# Walking through a minibinder interface on PaaJ

The binder covers a patch of strands and loops on PaaJ, a phenylacetate-CoA oxygenase subunit from the FCB group, and reaches a neighbouring helix. This surface mixes nonpolar side chains, acidic groups and exposed backbone.

Target sequence: MDEKKIYEILESVKDPEIPVLSIADLGILRNVEISEEGKLIVTITPTYSGCPAMDTIEKDILKALNSEGYDAEIKTSISPAWTTDWLTKKGRKNLEEYGIAPPAESTTDKSFLTGSHKELRCPQCKSTDTEMISHFGSTACKALYKCKDCLEPFDYFKCI

Starting sequence of the 64-residue minibinder: DRFYSEREMRREYRYRRREKRRRGMSYAETRRYLLRAARAARGDPRLYQLYAILYILFRERAMQ

Predicted structure:
Amino acid sequence: MDEKKIYEILESVKDPEIPVLSIADLGILRNVEISEEGKLIVTITPTYSGCPAMDTIEKDILKALNSEGYDAEIKTSISPAWTTDWLTKKGRKNLEEYGIAPPAESTTDKSFLTGSHKELRCPQCKSTDTEMISHFGSTACKALYKCKDCLEPFDYFKCI
Amino acid sequence: DRFYSEREMRREYRYRRREKRRRGMSYAETRRYLLRAARAARGDPRLYQLYAILYILFRERAMQ
């Protein structure tokens, strides 16, 4: 099995709500292994319980691999649960360029444990003078924020 | 007292997309209108939420 090729194929599988993010960028793709019968086993973890995008993602994974000649099946793992630390650096960068504030990294922003809303950076102007308007953004996975400096409304990716 | 739900917001987005097409508006014109409407609604958190989220959705669509 050429693991690099499999991961390259899977880069085409995107989040249907944020198409600039692959499932690898988002940290949904956990593992690829091969069974004794030669079938690919792709392990994924949803970002939250009941995520409606997961059916689409499963279908897209199978389509991408089958079109390249691989027989594959999907294994969904809910333990350990998805965490914001699984977002890649590439994924975080793509979120900001798309206009979505990424979640804080647990290892680099310890102050968020006591007051995370004060460290949220506007994806447009990078100001930290931002405020939450609503616990719901454009989807349940996001919250609506406003920058007080440039007045840009934006989503914060909270996925918890 | 309550914000628009995700279901209500998706309904509003579909309606506004149809209106944009019917009026022949560009995505840029639609985004500017929605941002101005959000700023005008700053004293009404529910109305602000509506226009701000619509603005975000139209901005994301234009980037695709």

At the outset, the binder's third helix lies across target Leu144, Glu152 and Pro153 and extends toward Asp155 and Tyr98. Its second helix meets target Leu151, and its N-terminal region lies beside the stretch from Ser134 to Ala140.

Every structure and outcome here is computed, with no experimental confirmation. Each step makes substitutions in the incumbent, the best binder so far, and is judged against it.

## Step 1: p.Ser5Thr

The p.Ser5Thr variant is predicted to bind about as well as the incumbent. Neither side chain makes a steady target contact from this binder loop, so the added methyl group probably has nothing to engage. Ser5 stays.

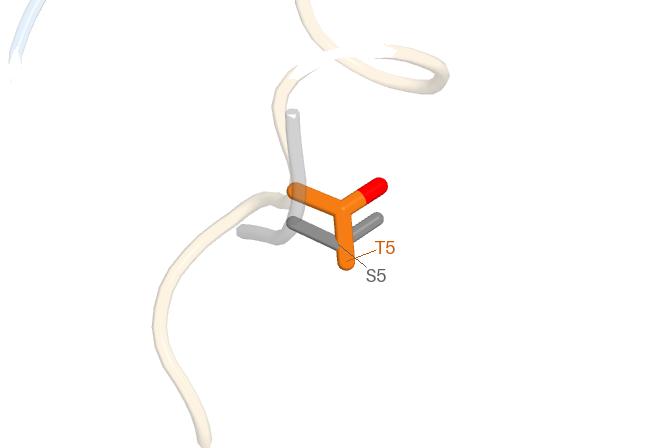
Close-up of p.Ser5Thr, with no target residue near enough to draw; in close-ups, old side chains are gray, new ones orange and target residues blue. These views use one predicted model apiece and draw its polar contacts as dashes; only those that persist from model to model count as bonds in the text.

## Step 2: p.Phe3Leu and p.Glu6Met

According to the prediction, p.Phe3Leu with p.Glu6Met binds better than the incumbent. In the binder's opening loop, Leu3 rests against target Ser134 as phenylalanine did. In the first helix, Met6 gives up glutamate's hydrogen bond to the target Ala140 backbone, keeps contact with Thr139 and reaches Phe136. Binder Ile53 also trades target Ser138 for Phe136.

Nonpolar side chains gathering around that aromatic ring could explain the gain, although neither substitution is tested alone. Both are carried forward.

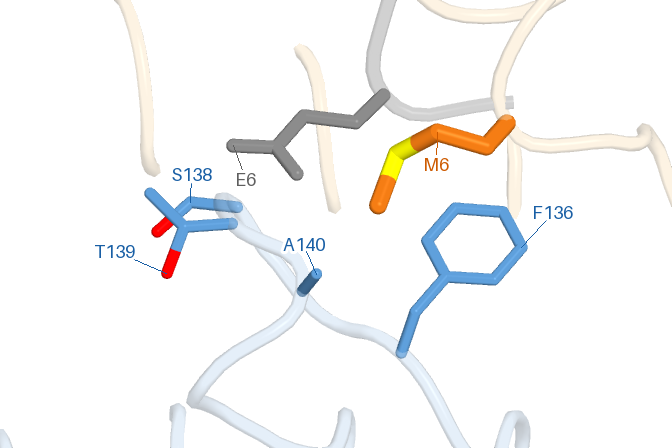
Close-up of p.Glu6Met with target Phe136, Ser138, Thr139 and Ala140.

## Step 3: p.Tyr55Lys

The computed result for p.Tyr55Lys is a large regression. Binder Tyr55, in the third helix, hydrogen-bonds to target Glu152 and lies against both it and Pro153. The variant has no reliable placement on the target. Lysine could pair with the glutamate, but in this background that apparently fails to compensate for losing the ring. Tyr55 stays.

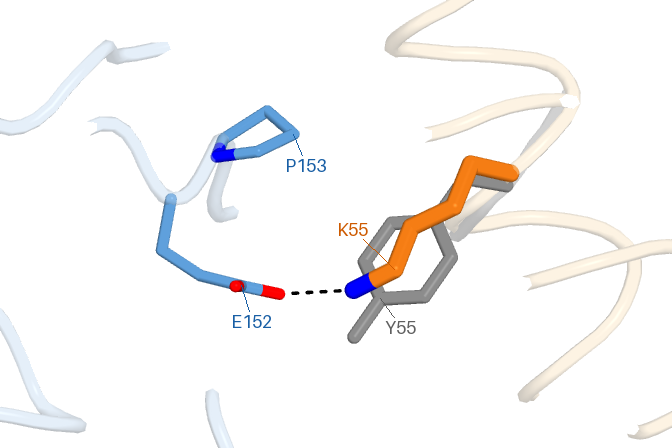
Close-up of p.Tyr55Lys with target Glu152 and Pro153.

## Step 4: p.Tyr48Phe, p.Tyr55Lys and p.Glu60Arg

Together, p.Tyr48Phe, p.Tyr55Lys and p.Glu60Arg are flagged for a large predicted affinity loss. All lie in the binder's third helix. Tyr48 contacts target Ile133, Lys146 and Pro153 and hydrogen-bonds to the Leu151 backbone, while phenylalanine lacks its hydroxyl. Arginine reverses the charge of binder Glu60, which pairs with target Lys142 but also sits near acidic Asp155.

The bound arrangement is uncertain. Since p.Tyr55Lys alone already costs this incumbent heavily, the other two cannot be judged, and none is kept.

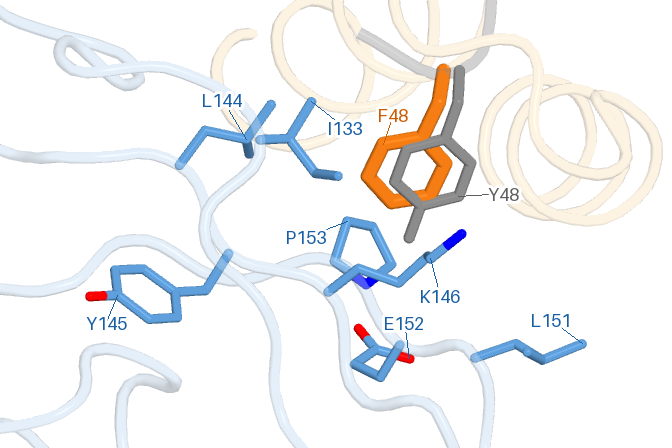
Close-up of p.Tyr48Phe with target residues including Ile133, Lys146, Leu151 and Pro153.

## Step 5: p.Arg31Tyr, p.Ala52Gly and p.Glu60Arg

Combining p.Arg31Tyr, p.Ala52Gly and p.Glu60Arg strengthens predicted binding. Binder position 31, in the second helix, has no steady target contact before or after. In the third helix, Gly52 only grazes target Leu144 and Pro153, where alanine was seated. Binder Arg60 keeps contact with target Tyr98, loses the Lys142 salt bridge and hydrogen-bonds to Ser138. Binder Tyr48 gains a hydrogen bond to the target Glu152 backbone.

Removing a negative charge beside target Asp155 may help, and glycine may let the helix settle differently, but the credit cannot be divided. All three join the incumbent.

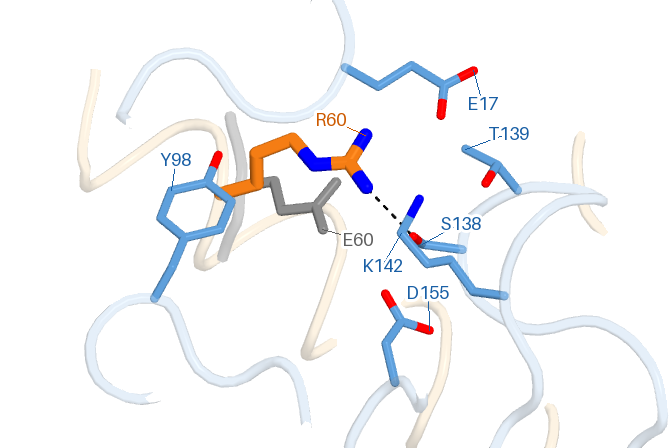
Close-up of p.Glu60Arg with target residues including Tyr98, Ser138, Lys142 and Asp155.

## Step 6: p.Ala38Gly, p.Gln49Glu and p.Ile53Leu

The prediction for p.Ala38Gly, p.Gln49Glu and p.Ile53Leu is sharply reduced binding. Binder Ala38, in the second helix, only brushes target Pro153. In the third helix, Gln49 hydrogen-bonds to target Ser134 and touches Leu144, while Ile53 fits against Phe136, Gly137 and Leu144.

No dependable complex emerges. Glycine may loosen the helix, glutamate puts charge beside a nonpolar patch, and leucine branches differently, so any could contribute. The incumbent stands.

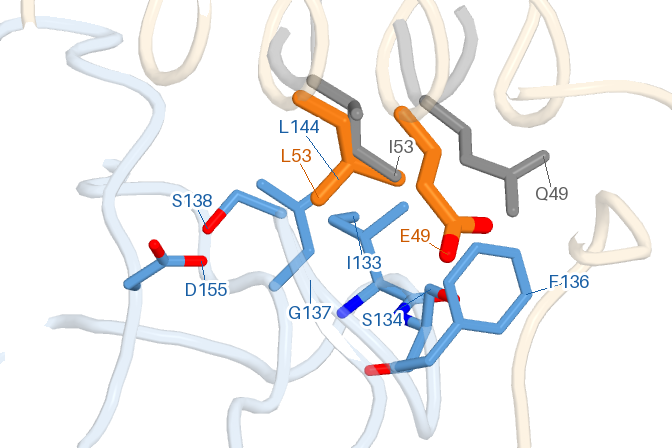
Close-up of p.Gln49Glu and p.Ile53Leu, laid onto the earlier design's pose, with target residues including Ser134, Phe136, Gly137 and Leu144.

## Step 7: p.Ser5Leu and p.Gln49His

The variant carrying p.Ser5Leu and p.Gln49His is predicted to be far less able to bind. Binder Ser5 now skims target Phe136, and Gln49 holds the hydrogen bond to Ser134. The variant's placement is unresolved. A rigid histidine ring may not reproduce glutamine's reach, though leucine could also be responsible. Neither is kept.

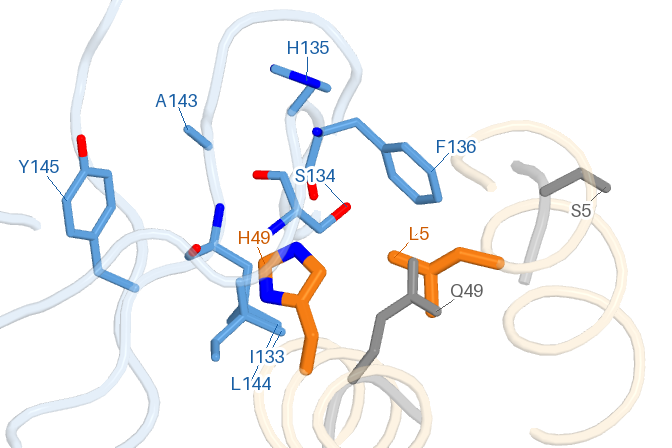
Close-up of p.Gln49His and p.Ser5Leu, laid onto the earlier design's pose, with target residues including Ser134, Phe136 and Leu144.

## Step 8: p.Arg59Leu

According to the prediction, p.Arg59Leu binds much worse than the incumbent. Binder Arg59, late in the third helix, links two parts of the target through a hydrogen bond to the Tyr98 backbone and a salt bridge with Glu152. Leucine's side chain can supply neither, which probably explains why the variant finds no convincing position. Arg59 stays.

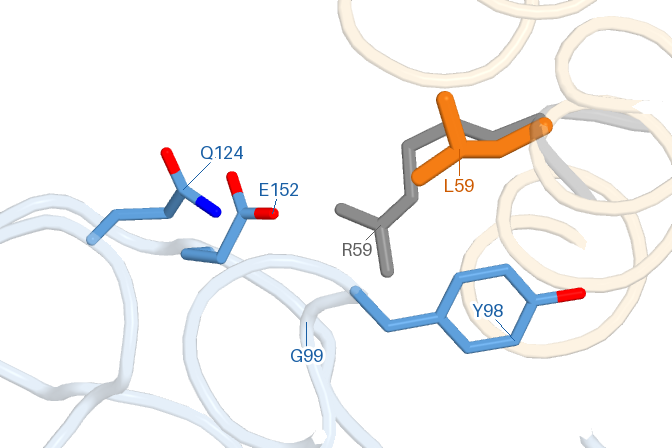
Close-up of p.Arg59Leu, laid onto the earlier design's pose, with target Tyr98, Gly99, Gln124 and Glu152.

## Step 9: p.Met9Gln, p.Arg39Gly and p.Arg59His

The set p.Met9Gln, p.Arg39Gly and p.Arg59His gives a steep computed regression. Binder Met9, in the first helix, has only glancing contact with target Phe136. Binder Arg39, in the second, lies along target Leu151 and hydrogen-bonds to the Cys150 backbone.

Glycine removes that side chain, and histidine is shorter than Arg59 and usually neutral. Losing both arginines plausibly accounts for the poorly defined complex, though the effects are not separated. All three are discarded.

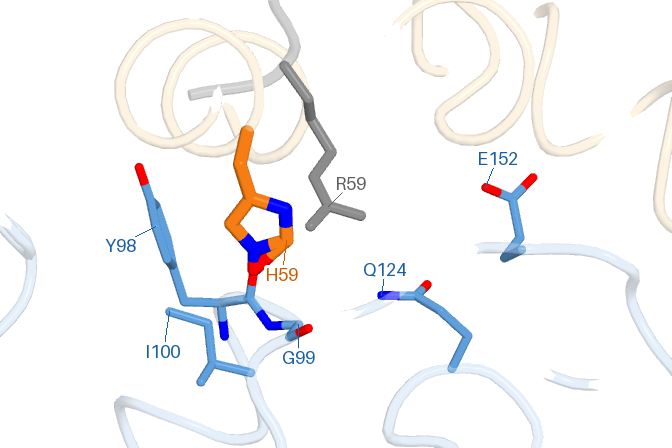
Close-up of p.Arg59His with target residues including Tyr98, Gly99 and Glu152.

## Step 10: p.Tyr55Lys

On the present incumbent, p.Tyr55Lys is flagged for a predicted affinity gain. Tyrosine's hydrogen bond and ring contacts give way to a salt bridge with target Glu152 and a hydrogen bond to the Pro153 backbone. Binder Arg39 also gains a salt bridge with Glu152. Lys55 is carried forward.

Compare step 3, where the same substitution is heavily penalized. The backgrounds differ only by Tyr31, Gly52 and Arg60, which may position the helix so that lysine can reach its partners. A substitution's value depends on the sequence around it.

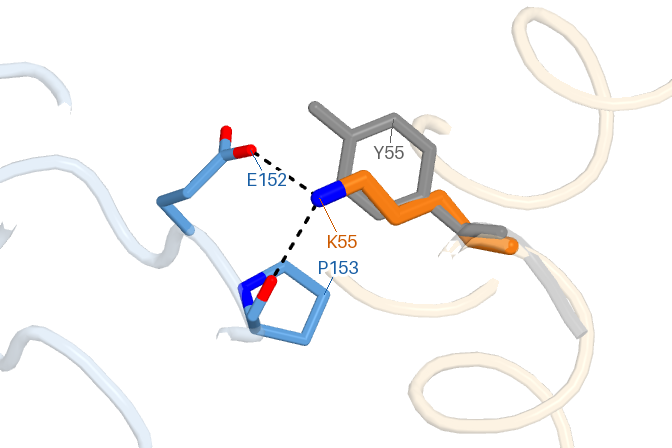
Close-up of p.Tyr55Lys with target Glu152 and Pro153.

## Step 11: p.Ile53Asn

The substitution p.Ile53Asn greatly weakens predicted binding. Binder Ile53 occupies the largely nonpolar patch of target Phe136, Gly137 and Leu144, and the variant cannot be placed with confidence. Asparagine would probably bury a polar amide there without good partners. Ile53 stays.

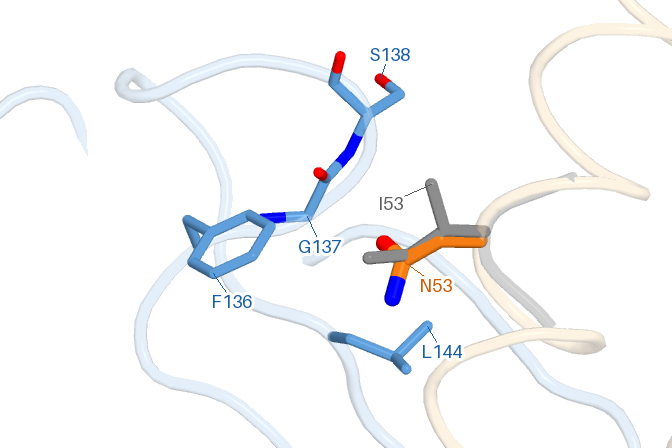
Close-up of p.Ile53Asn, laid onto the earlier design's pose, with target Phe136, Gly137, Ser138 and Leu144.

## Step 12: p.Arg42His

The prediction for p.Arg42His is essentially unchanged binding. From the loop between the binder's second and third helices, both residues touch target Leu151 and use their own backbone to hydrogen-bond to Lys146. Neither contact appears to need arginine's charge. The incumbent keeps Arg42.

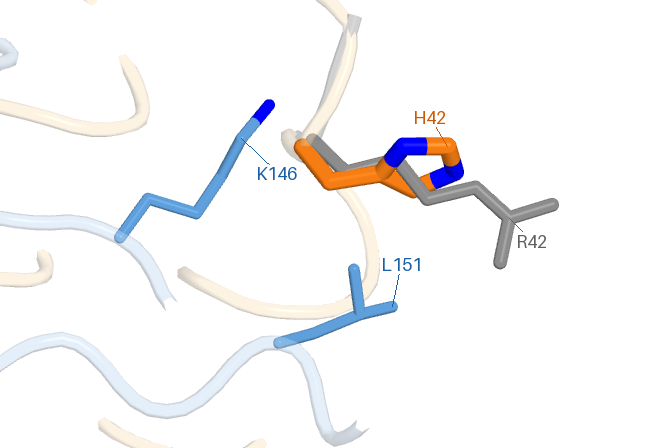
Close-up of p.Arg42His with target Lys146 and Leu151.

## Step 13: p.Gln49Tyr and p.Lys55Arg

With p.Gln49Tyr and p.Lys55Arg, the binder is expected to be much less able to bind. Binder Tyr49 spreads across target Ile133, Ser134, Phe136 and Leu144, exchanging the Ser134 hydrogen bond for one to the Phe136 backbone. Binder Arg55 keeps the salt bridge with target Glu152 and touches Pro153, but loses lysine's hydrogen bond there.

Elsewhere, binder Arg2, Ile53 and Arg60 gain contacts, while Met6 leaves target Phe136 and Ala140, and Leu35 leaves Pro153. The bulkier residues may shift the fit, but the contacts do not explain so large a loss. Neither is kept.

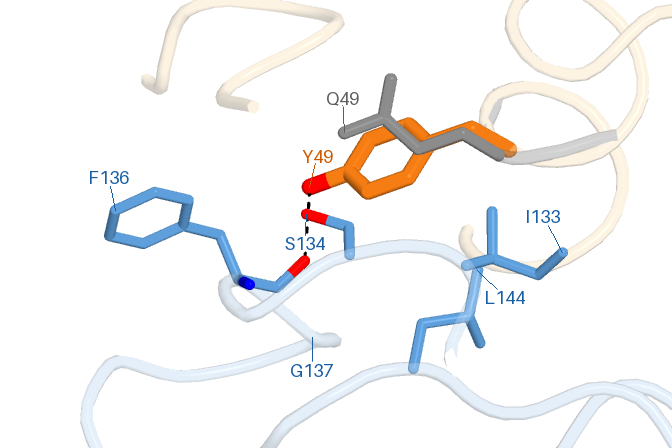
Close-up of p.Gln49Tyr with target Ile133, Ser134, Phe136, Gly137 and Leu144.

## Step 14: p.Ser5Ile and p.Arg42Ile

According to the prediction, p.Ser5Ile with p.Arg42Ile binds far worse than the incumbent, leaving no trustworthy pose. Binder Ser5 sits at the fringe of target Phe136, and Arg42 meets Lys146 and Leu151. These loop positions separately tolerate threonine and histidine, so they may prefer polar residues, but either isoleucine could be the cause. The incumbent stands.

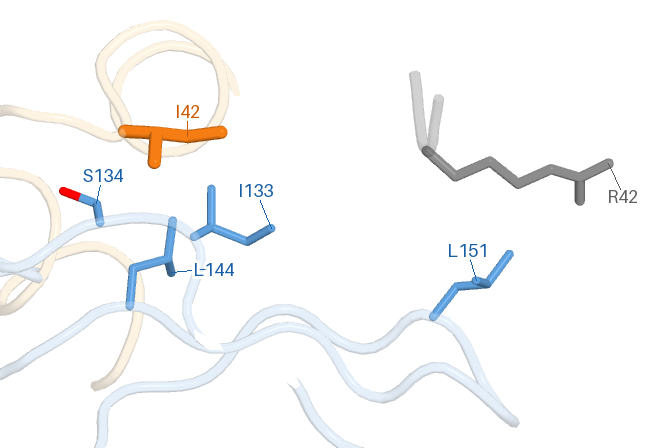
Close-up of p.Arg42Ile, laid onto the earlier design's pose, with target Ile133, Ser134, Leu144 and Leu151.

## Step 15: p.Gln49Glu and p.Ile56Val

The pair p.Gln49Glu and p.Ile56Val is a major computed regression, with no settled binding mode. Glutamate removes the hydrogen-bond donor that binder Gln49 can offer target Ser134. Valine shortens binder Ile56, which reaches from the third helix to target Ser138, Phe154 and Asp155, and may leave a gap. Neither effect is isolated, and both substitutions are dropped.

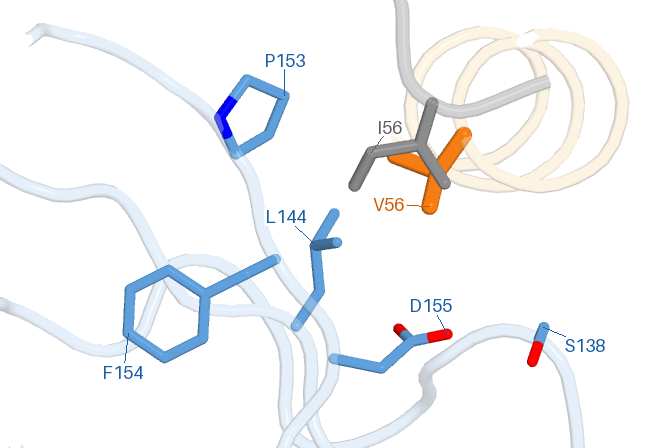
Close-up of p.Ile56Val with target Ser138, Leu144, Pro153, Phe154 and Asp155.

## Step 16: p.Thr30Ala and p.Lys55Tyr

Together, p.Thr30Ala and p.Lys55Tyr are flagged for a large predicted affinity loss, and the pose becomes uncertain. Binder Thr30, in the second helix, has no steady target contact. Restoring Tyr55 removes lysine's salt bridge with target Glu152, yet the step 5 design accommodates that tyrosine. Alanine may therefore act indirectly, though the contacts cannot show how. Neither is kept.

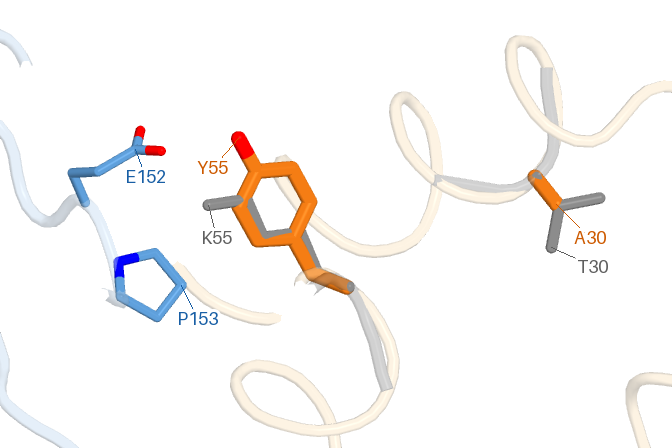
Close-up of p.Lys55Tyr and p.Thr30Ala, laid onto the earlier design's pose, with target Glu152 and Pro153.

## The resulting design

The best design overall comes from step 10 and carries p.Phe3Leu, p.Glu6Met, p.Arg31Tyr, p.Ala52Gly, p.Tyr55Lys and p.Glu60Arg. It is predicted to bind far better than the starting design, through a confidently modelled interface.

Final sequence: DRLYSMREMRREYRYRRREKRRRGMSYAETYRYLLRAARAARGDPRLYQLYGILKILFRRRAMQ

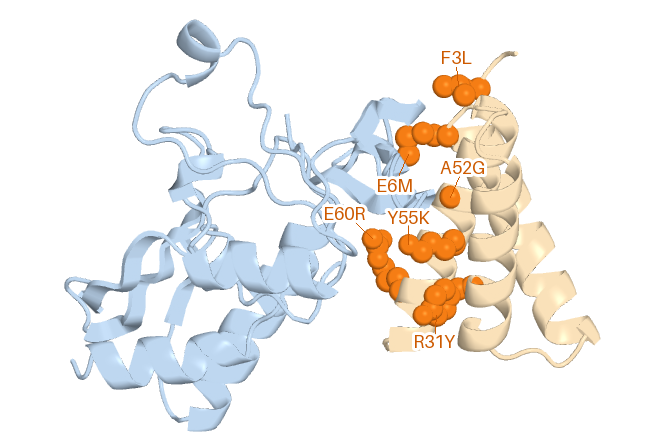
The whole final complex, with the target pale blue, the binder pale orange and side chains that differ from the start as orange spheres.

## What this target wants from a binder

The predictions favor nonpolar cover for target Phe136 and Leu144. Binder Ile53 contacts both and has the most direct support, with Met6 joining it at Phe136. Nearby, binder Ile56 meets target Phe154, and Tyr48 combines ring contacts with hydrogen bonds to the target backbone.

They also favor long, positive side chains around target Glu152. In the final model, binder Arg39 and Lys55 form the salt bridges, while Arg59 hydrogen-bonds to the target Tyr98 backbone and Arg60 to Ser138. Lysine at 55 is favored only in the background containing Tyr31, Gly52 and Arg60. Glutamine looks safest at binder position 49, beside target Ser134, although its replacements are all tested alongside other substitutions.

The clearest things to avoid are a polar amide at binder position 53 and a short nonpolar residue in place of Arg59. Variants with isoleucine or leucine at binder position 5, or without the Arg39 side chain, also fare poorly in the predictions, though the blame there cannot be assigned to one substitution.